Mutating a minibinder against an SGNH hydrolase-type esterase

The target was the SGNH hydrolase-type esterase domain-containing protein of Afipia clevelandensis.

Target sequence: MDQPPNSSASIYSFSPTFNAGVPSETSAGLHARTDAIVALKPKMAFVLTGVNDYPLGLTRQQTVDNILGIVRKFVAAGITVYVEGILPVGPGYPNYGGASVMNAEAAARNAMIKAALKNEPGGLYYEWGSSLVAADYMADQIHLVGSGFVKRFNAASALIVPIR

Starting binder: GKKFEIEGMKIVPHPYGYFVYYRLKSEDGYSDIMLFLTFENEEEMNEMTEEKIREMILEAYEAAEQ

A model of the two together, with the target as the first chain:
């Protein structure tokens, strides 16, 4: 019988045993799943997507359009939604032109996402990936270990305002 | 419909609710999702378990896929 979620530390776990090499979903795939997430009726959603868009052939404008579609679904449902900037990959990332190419693409897409959300009703945007260091990445240099997740949670937690 | 699995789940308590991180896997790959869930009262929060949250999430995805 599992402990309640509000128990400290004792249920704090993350399984790192993903199949390495299974492709991560693009922003298009997350867009298609957004209705299911909306149905969970979260108070807030934190959308982190798009690192696989360049590798899988989506244009920068397609990334923006998919993220706008996601945002609009949350906003229409009355859910507060924050878009997180695409994270850099780790310095040893070996594919799709390596870390320098992947990170240049992420930065270019983030600039466009930020600009688009500035004009989008209910669109909220923040970046936190500059806080990541090599030790925060799994061996594949794209997925995070626990210390990286703590940084993500801390950045998101700073955005929560008490409900009056 | 598509089959979905939750391959990881991390629940981080916060004074106003829970951050719930999970990795959703399907035939199309996987997504890392983070939500902030709130509850009407402490009794409802205390009844939530990782297993119940996992079931709730999987049911929503399966229902959306028809």
């Amino acid at each position: 019988m599992d402990q309640p979620p509000n128990s400290s530390a004792s249920i704090y776990s993350f399984s790192p045993t993903f199949n390495a090499g299974v492709p991560s979903e693009t922003s298009a795939g997350l867009h298609a799943r957004t209705d299911a997430i909306v149905a969970l009726k979260p108070k807030m959603a934190f959308v982190l997507t798009g690192v696989n868009d360049y590798p899988l052939g989506l244009t920068r404008q397609q990334t923006v359009d998919n993220i706008l579609g996601i945002v609009r679904k949350f906003v229409a449902a009355g859910i507060t939604v924050y878009v997180e900037g695409i994270l850099p990959v780790g310095p040893g990332y070996p594919n799709y032109g390596g870390a320098s190419v992947m990170n240049a693409e992420a930065a270019a897409r983030n600039a466009m996402i930020k600009a688009a959300l500035k004009n989008e009703p209910g669109g909220l945007y923040y970046e936190w990936g500059s806080s990541l260091v090599a030790a925060d990445y799994m061996a594949d240099q794209i997925h995070l270990v626990g210390s990286g997740f703590v940084k993500r949670f801390n950045a998101a937690s700073a955005l929560i305002v008490p409900i009056r | 419909g598509k089959k979905f699995e939750i391959e990881g789940m991390k629940i981080v308590p916060h004074p106003y609710g829970y951050f719930v991180y999970y990795r959703l896997k399907s035939e199309d790959g996987y997504s890392d999702i983070m939500l902030f869930l709130t509850f009407e009262n402490e009794e409802e929060m205390n009844e939530m378990t990782e297993e119940k949250i996992r079931e709730m999430i999987l049911e929503a995805y399966e229902a959306a896929e028809q």

All structures and binding outcomes described here were computed, not measured.

Round 1. The strand mutations Y21P, I33Y and M34R were predicted to be harmful relative to the starting binder, the first reference. The variant could not be placed reliably. Binder Met34 had lain against target Phe46, Arg152 and Phe153, where arginine might be repelled, and proline may have disrupted the second strand.

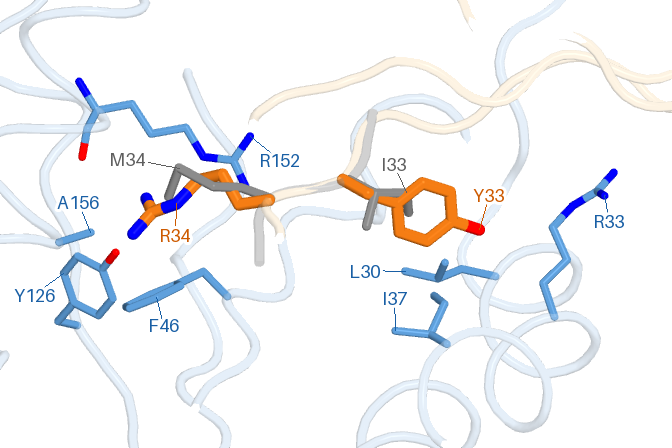
M34R and I33Y overlaid on the earlier pose near target Ile37, Phe46 and Arg152, with old side chains gray, new ones orange and target residues blue. Throughout, dashed lines are the polar contacts of just the one model drawn; the text follows the consensus of the predictions, so the two can differ.

Round 2. A variant with Y18F, L35I, I57A and A64E ranked lower than the reference, and its binding mode was uncertain. On the binder's second helix, Ile57 and Ala64 had met target Leu40 and Ala36, nonpolar contacts that truncation or added charge could have spoiled.

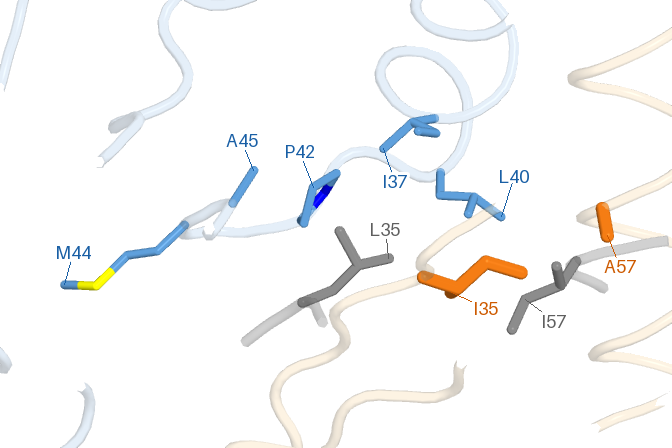
L35I and I57A overlaid on the earlier pose near target Ile37, Leu40 and Pro42.

Round 3. I57L alone underperformed in silico, yielding no dependable complex. Since leucine matches isoleucine in size, the contact with target Leu40 may depend on side-chain shape.

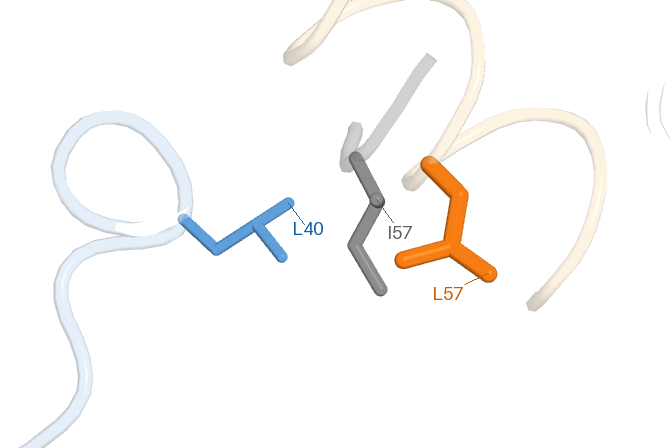
I57L beside target Leu40.

Round 4. G8Y, Y18G, I33W and N46Y reduced predicted binding and left the pose unresolved. Only binder Tyr18 and Ile33 had made steady contacts, with target Pro5 and Ile37 respectively. Glycine offers no side chain to the first, and tryptophan may have crowded the second.

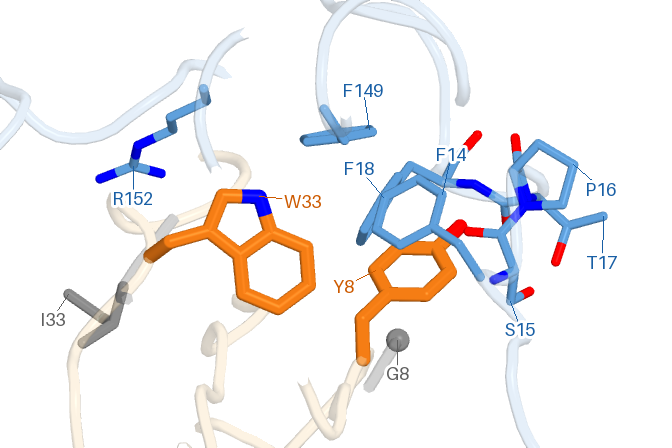
I33W and G8Y overlaid on the earlier pose, with target Phe14, Phe18 and Arg152.

Round 5. With I11V, Y30F and D32K, the binder was predicted to bind more weakly and had no trustworthy placement. Its third-strand Tyr30 had hydrogen-bonded to target Ser24 and His143, which a phenylalanine side chain cannot do. The new lysine may also have been unwelcome near target Arg152.

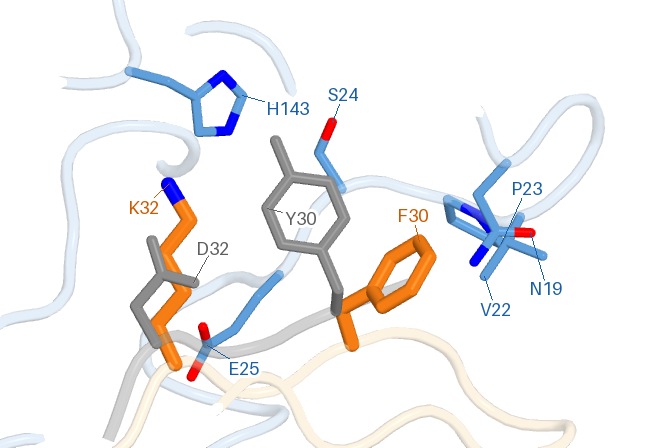
Y30F and D32K with target Ser24, Glu25 and His143.

Round 6. L35I by itself ranked far higher and became the reference. This third-strand residue kept target Pro42 and Ala45 as partners but gave up Ile37, while binder Pro13 gained target Ser7. The contacts hardly explain so large a gain; isoleucine's preference for strands may have contributed. The accompanying mutations in round 2 had apparently masked the benefit.

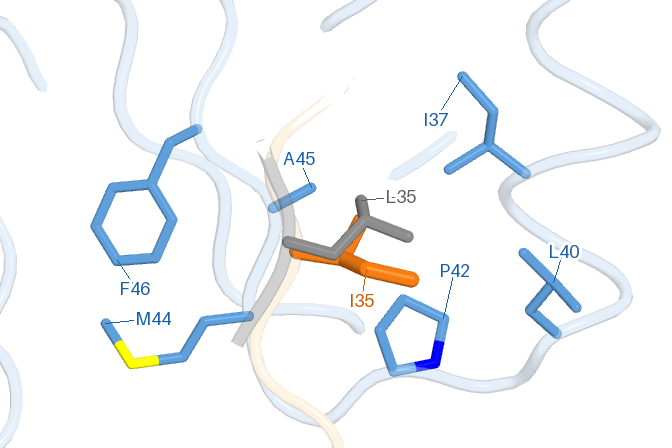
L35I among target Ile37, Pro42 and Ala45.

Round 7. F36E was predicted to be very harmful, and no reliable pose emerged. Binder Phe36 had paired its backbone with target Lys43 and Met44 while resting its ring on Met44 and Ile160. A carboxylate was probably too costly to bury there.

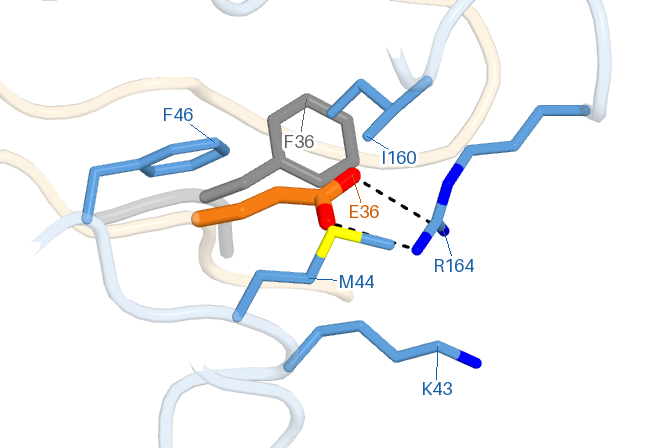
F36E with target Lys43, Met44 and Ile160.

Round 8. Together, G8K, Y21M, S31F and K52M underperformed in silico. Binder Phe31 traded a hydrogen bond to target Glu25 for broader packing, and binder Lys8 reached target Phe14. However, binder Met21 lost the tyrosine's hold on target Phe149 and Phe153, which may have outweighed those additions.

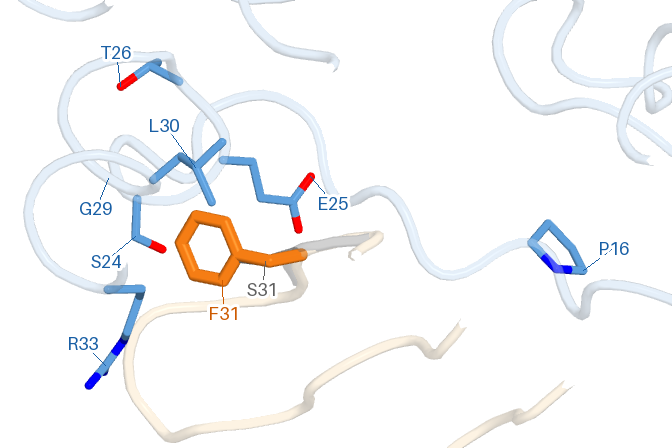
S31F with target Glu25, Leu30 and Arg33.

Round 9. M9F, H14L and F36Y greatly improved predicted binding, and all were carried forward. The pose shifted, and binder Tyr36 kept its predecessor's contacts while also leaning on target Lys43. In the binder's first strand, Leu14 offered target Ile160 a more hydrophobic partner, and Phe9 grazed target Phe14. No single mutation could be credited.

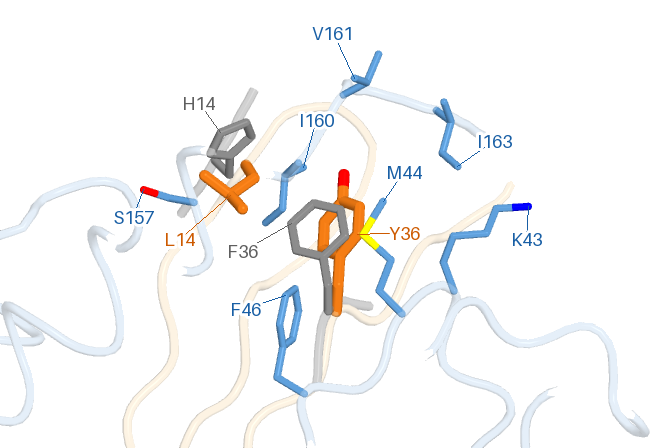
F36Y and H14L with target Lys43, Met44 and Ile160.

Round 10. The combination G8E, Y16L and K25V ranked far lower. Binder Glu8 and Val25 found no steady partner, and loop residue Leu16 kept target Arg164 but lost Ile163. The binder also moved, separating its Lys10 and Val12 from target Phe14 and Ile11, which may account for some of the drop.

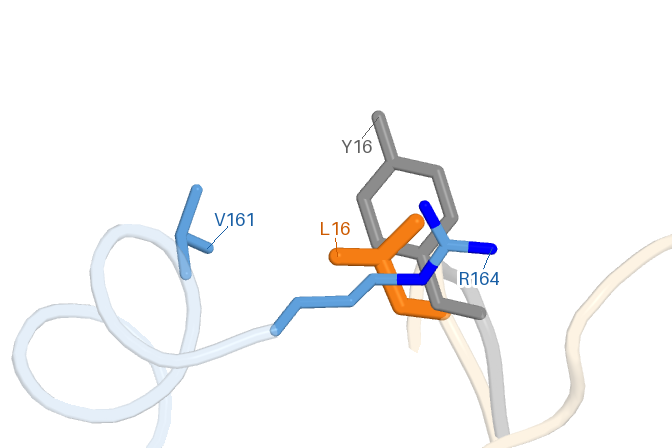
Y16L near target Val161 and Arg164, with the old binder overlaid on the new pose.

Round 11. Predicted binding was sharply reduced by Y30F, I33H and Y36L, all in the third strand. In a shifted pose, binder Phe30 lost backbone pairing with target Pro23 and Glu25 and the hydrogen bond to His143. Binder His33 only brushed target Ile37, and binder Leu36 no longer reached target Ile160, suggesting a strand loosened at several points.

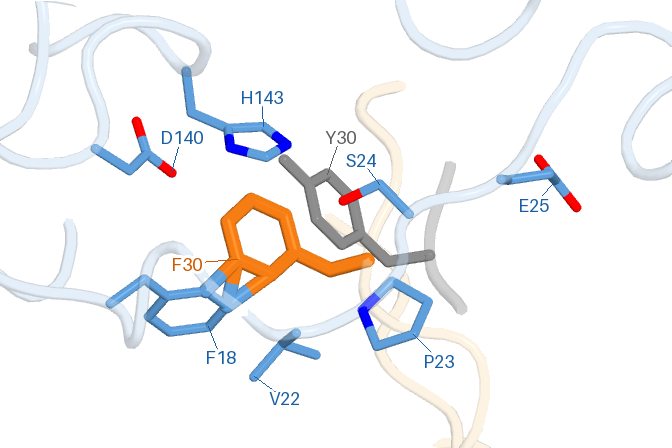
Y30F with target Phe18, Pro23, Glu25 and His143.

Round 12. Y16A, Y30H and Y36I were predicted to be harmless, and the reference stood. Binder His30 preserved the backbone pairing and hydrogen-bonded to target Ser24 and His143, while binder Ile36 covered target Met44, Phe46, Ile160 and Ile163. Both seemed adequate substitutes. Binder Ala16 shed its loop contacts without evident net cost.

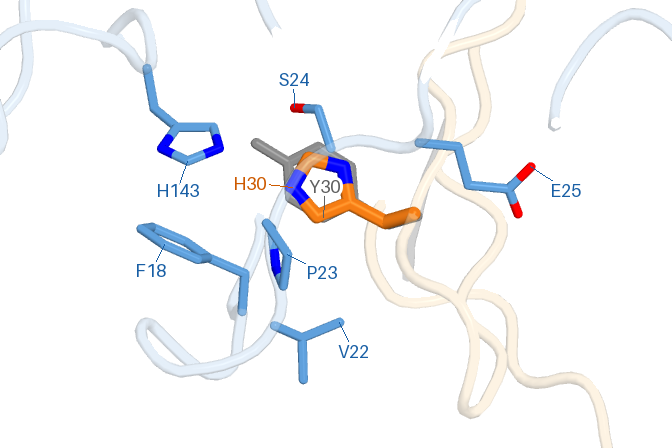
Y30H with target Pro23, Ser24 and His143.

Round 13. A binder carrying P13E, Y18F and I35M was predicted to bind much more weakly. Its Glu13 lost proline's packing against target Pro5 and Asn6, and its Phe18 made no lasting contact. Binder Met35 exchanged target Ala45 for Leu40, perhaps fitting less snugly than the branched isoleucine.

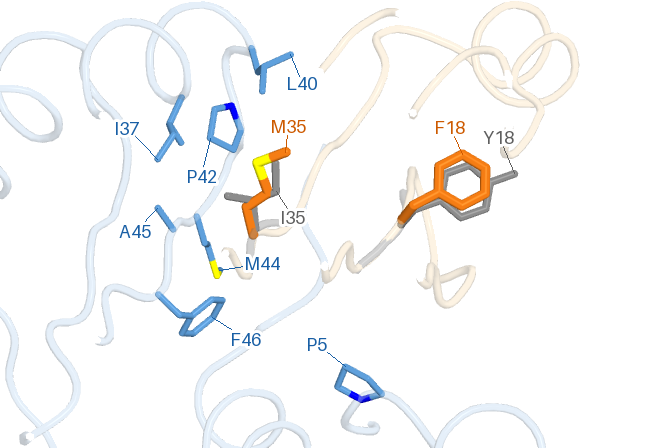
I35M and Y18F with target Pro5, Leu40, Pro42 and Ala45.

Round 14. G8E, K10E, Y16L and F39Y outperformed the reference in silico and were kept. In the first strand, Glu8 hydrogen-bonded to the side chain and backbone of target Thr17, and Glu10 to target Ser10; both lay against target Phe14. Binder Leu16 and Tyr39 had no steady partners. Because G8E and Y16L had also appeared in round 10, the difference presumably lay in adding K10E or F39Y, or in sparing binder Lys25.

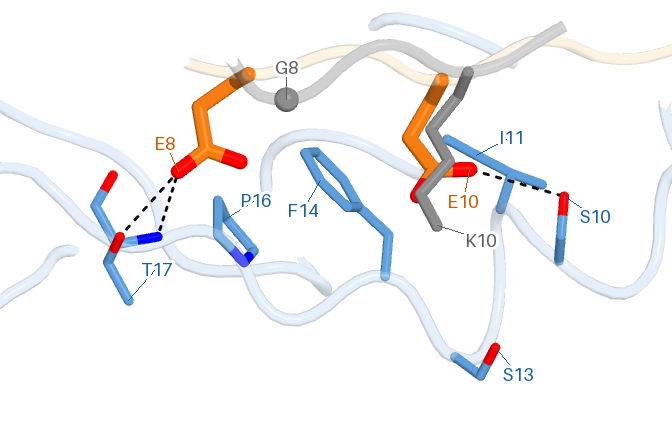
K10E and G8E with target Ser10, Phe14 and Thr17.

Round 15. E7Y, F19M and Y21M ranked far lower, with no convincing complex. The binder's second-strand Phe19 and Tyr21 had covered a hydrophobic surface including target Phe14, Phe46, Phe149 and Phe153. Two flexible methionines may have filled it poorly.

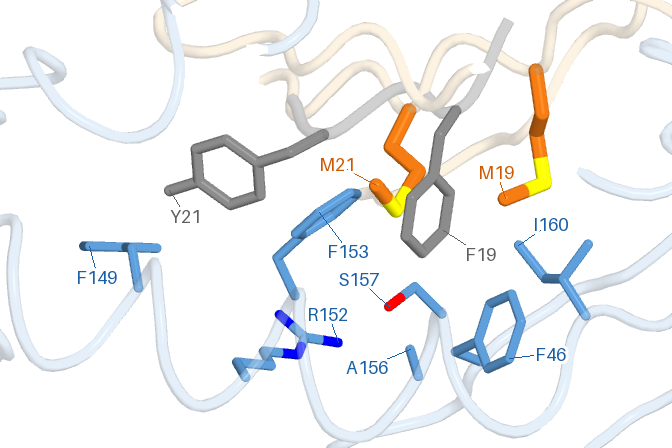
F19M and Y21M overlaid on the earlier pose near target Phe46, Phe149 and Phe153.

Round 16. The lone mutation Y18V was predicted to be harmful. The second-strand tyrosine had rested on target Pro5, which valine was probably too short to reach. Binder Met56 also lost contact with target Leu40.

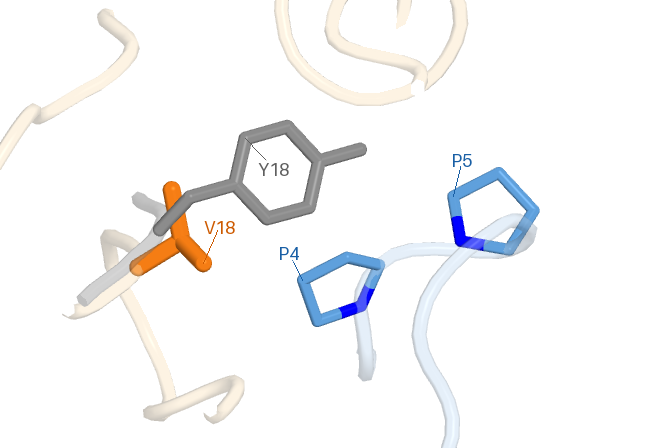
Y18V beside target Pro4 and Pro5.

Round 17. K2R, D28S, E51D and Y61Q left predicted binding essentially unchanged and were not kept. In a binder loop, Ser28 replaced a salt bridge to target Arg33 with hydrogen bonds to Glu25 and Arg33. Binder positions 2 and 51 escaped nearby like charges, but its Gln61 lost packing against target Arg33, so gains and losses may have cancelled.

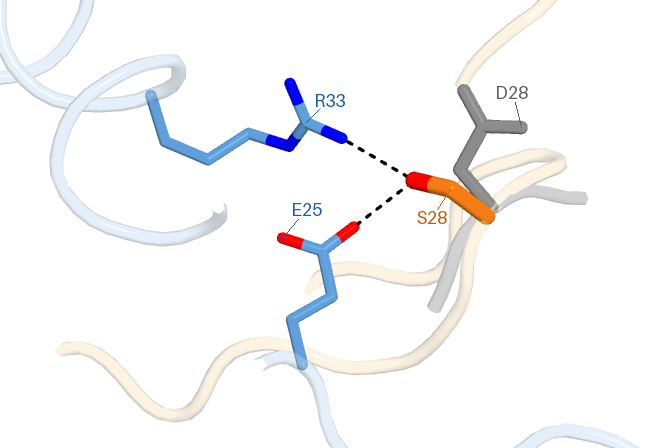
D28S with target Glu25 and Arg33.

Round 18. With F19L, D32E and L37F, the binder was predicted to bind more tightly and became the reference. Its Leu19 retained target Phe46, Phe153 and Ile160, while its larger Phe37 added target Leu40 to Pro42. The backbone of binder Glu32 bonded to target Glu25 as binder Tyr30 released that residue. Fuller hydrophobic coverage may have helped, though no mutation was tested alone.

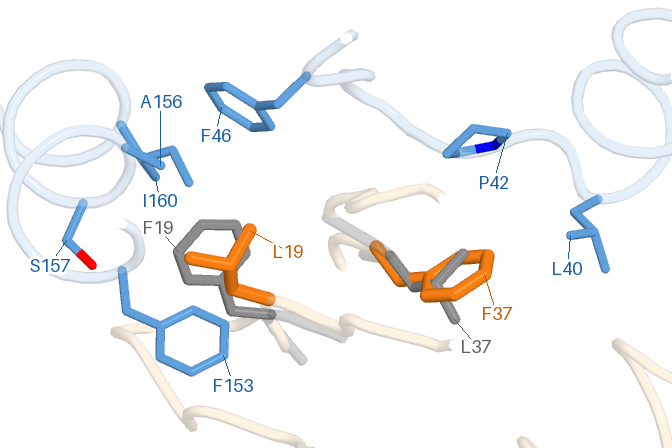
F19L and L37F with target Leu40, Pro42, Phe46 and Phe153.

Round 19. L19Q, E32I and I33V underperformed severely in silico, leaving the binder's position in doubt. Glutamine would bring a polar amide against target Phe46 and Phe153, and valine would shorten the side chain that had reached target Ile37 and Phe74. Either could have contributed.

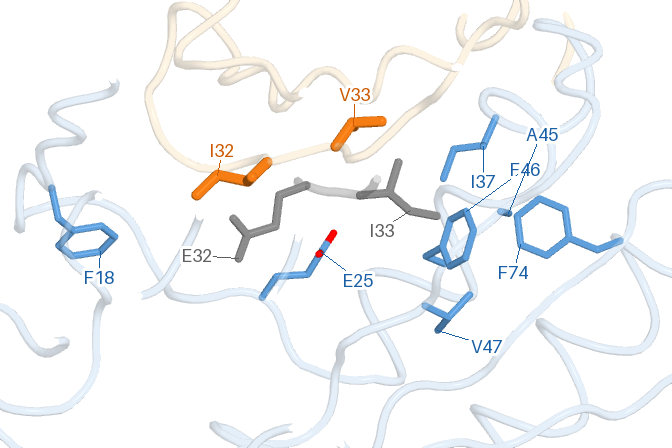
I33V and E32I overlaid on the earlier pose near target Glu25, Ile37 and Phe74.

The best design was that of round 18, which ranked far higher than the start and had a confidently predicted interface. It carried G8E, M9F, K10E, H14L, Y16L, F19L, D32E, L35I, F36Y, L37F and F39Y.

Final binder: GKKFEIEEFEIVPLPLGYLVYYRLKSEDGYSEIMIYFTYENEEEMNEMTEEKIREMILEAYEAAEQ

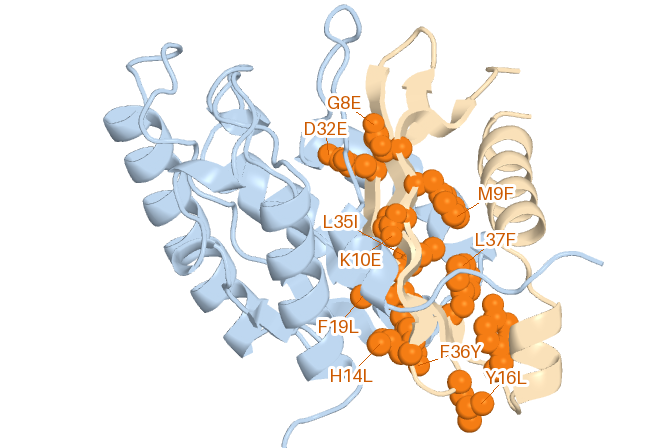
The final complex, with the target pale blue, the binder pale orange and side chains that differ from the start as orange spheres.

The predictions favored a binder whose third strand paired with the target backbone through positions 30, 34 and 36 and presented hydrophobic side chains from 33 to 37. Isoleucine at 35, against target Pro42 and Ala45, was the clearest single gain. Position 36 accommodated phenylalanine, tyrosine or isoleucine, and position 30 fared best with a ring able to hydrogen-bond. On the binder's other strands, the favored designs had leucine or phenylalanine at 19 and tyrosine at 21 against the target's phenylalanines, tyrosine at 18 against target Pro5, and glutamates at 8 and 10 bonding to target Thr17 and Ser10. On the second helix, isoleucine at 57 suited target Leu40.

Single mutations argued against glutamate at binder position 36, valine at 18 and leucine at 57. Every replacement of binder Tyr21 or Ile33 also ranked lower, as did glutamine at 19, but these came with other mutations and are less certain things to avoid.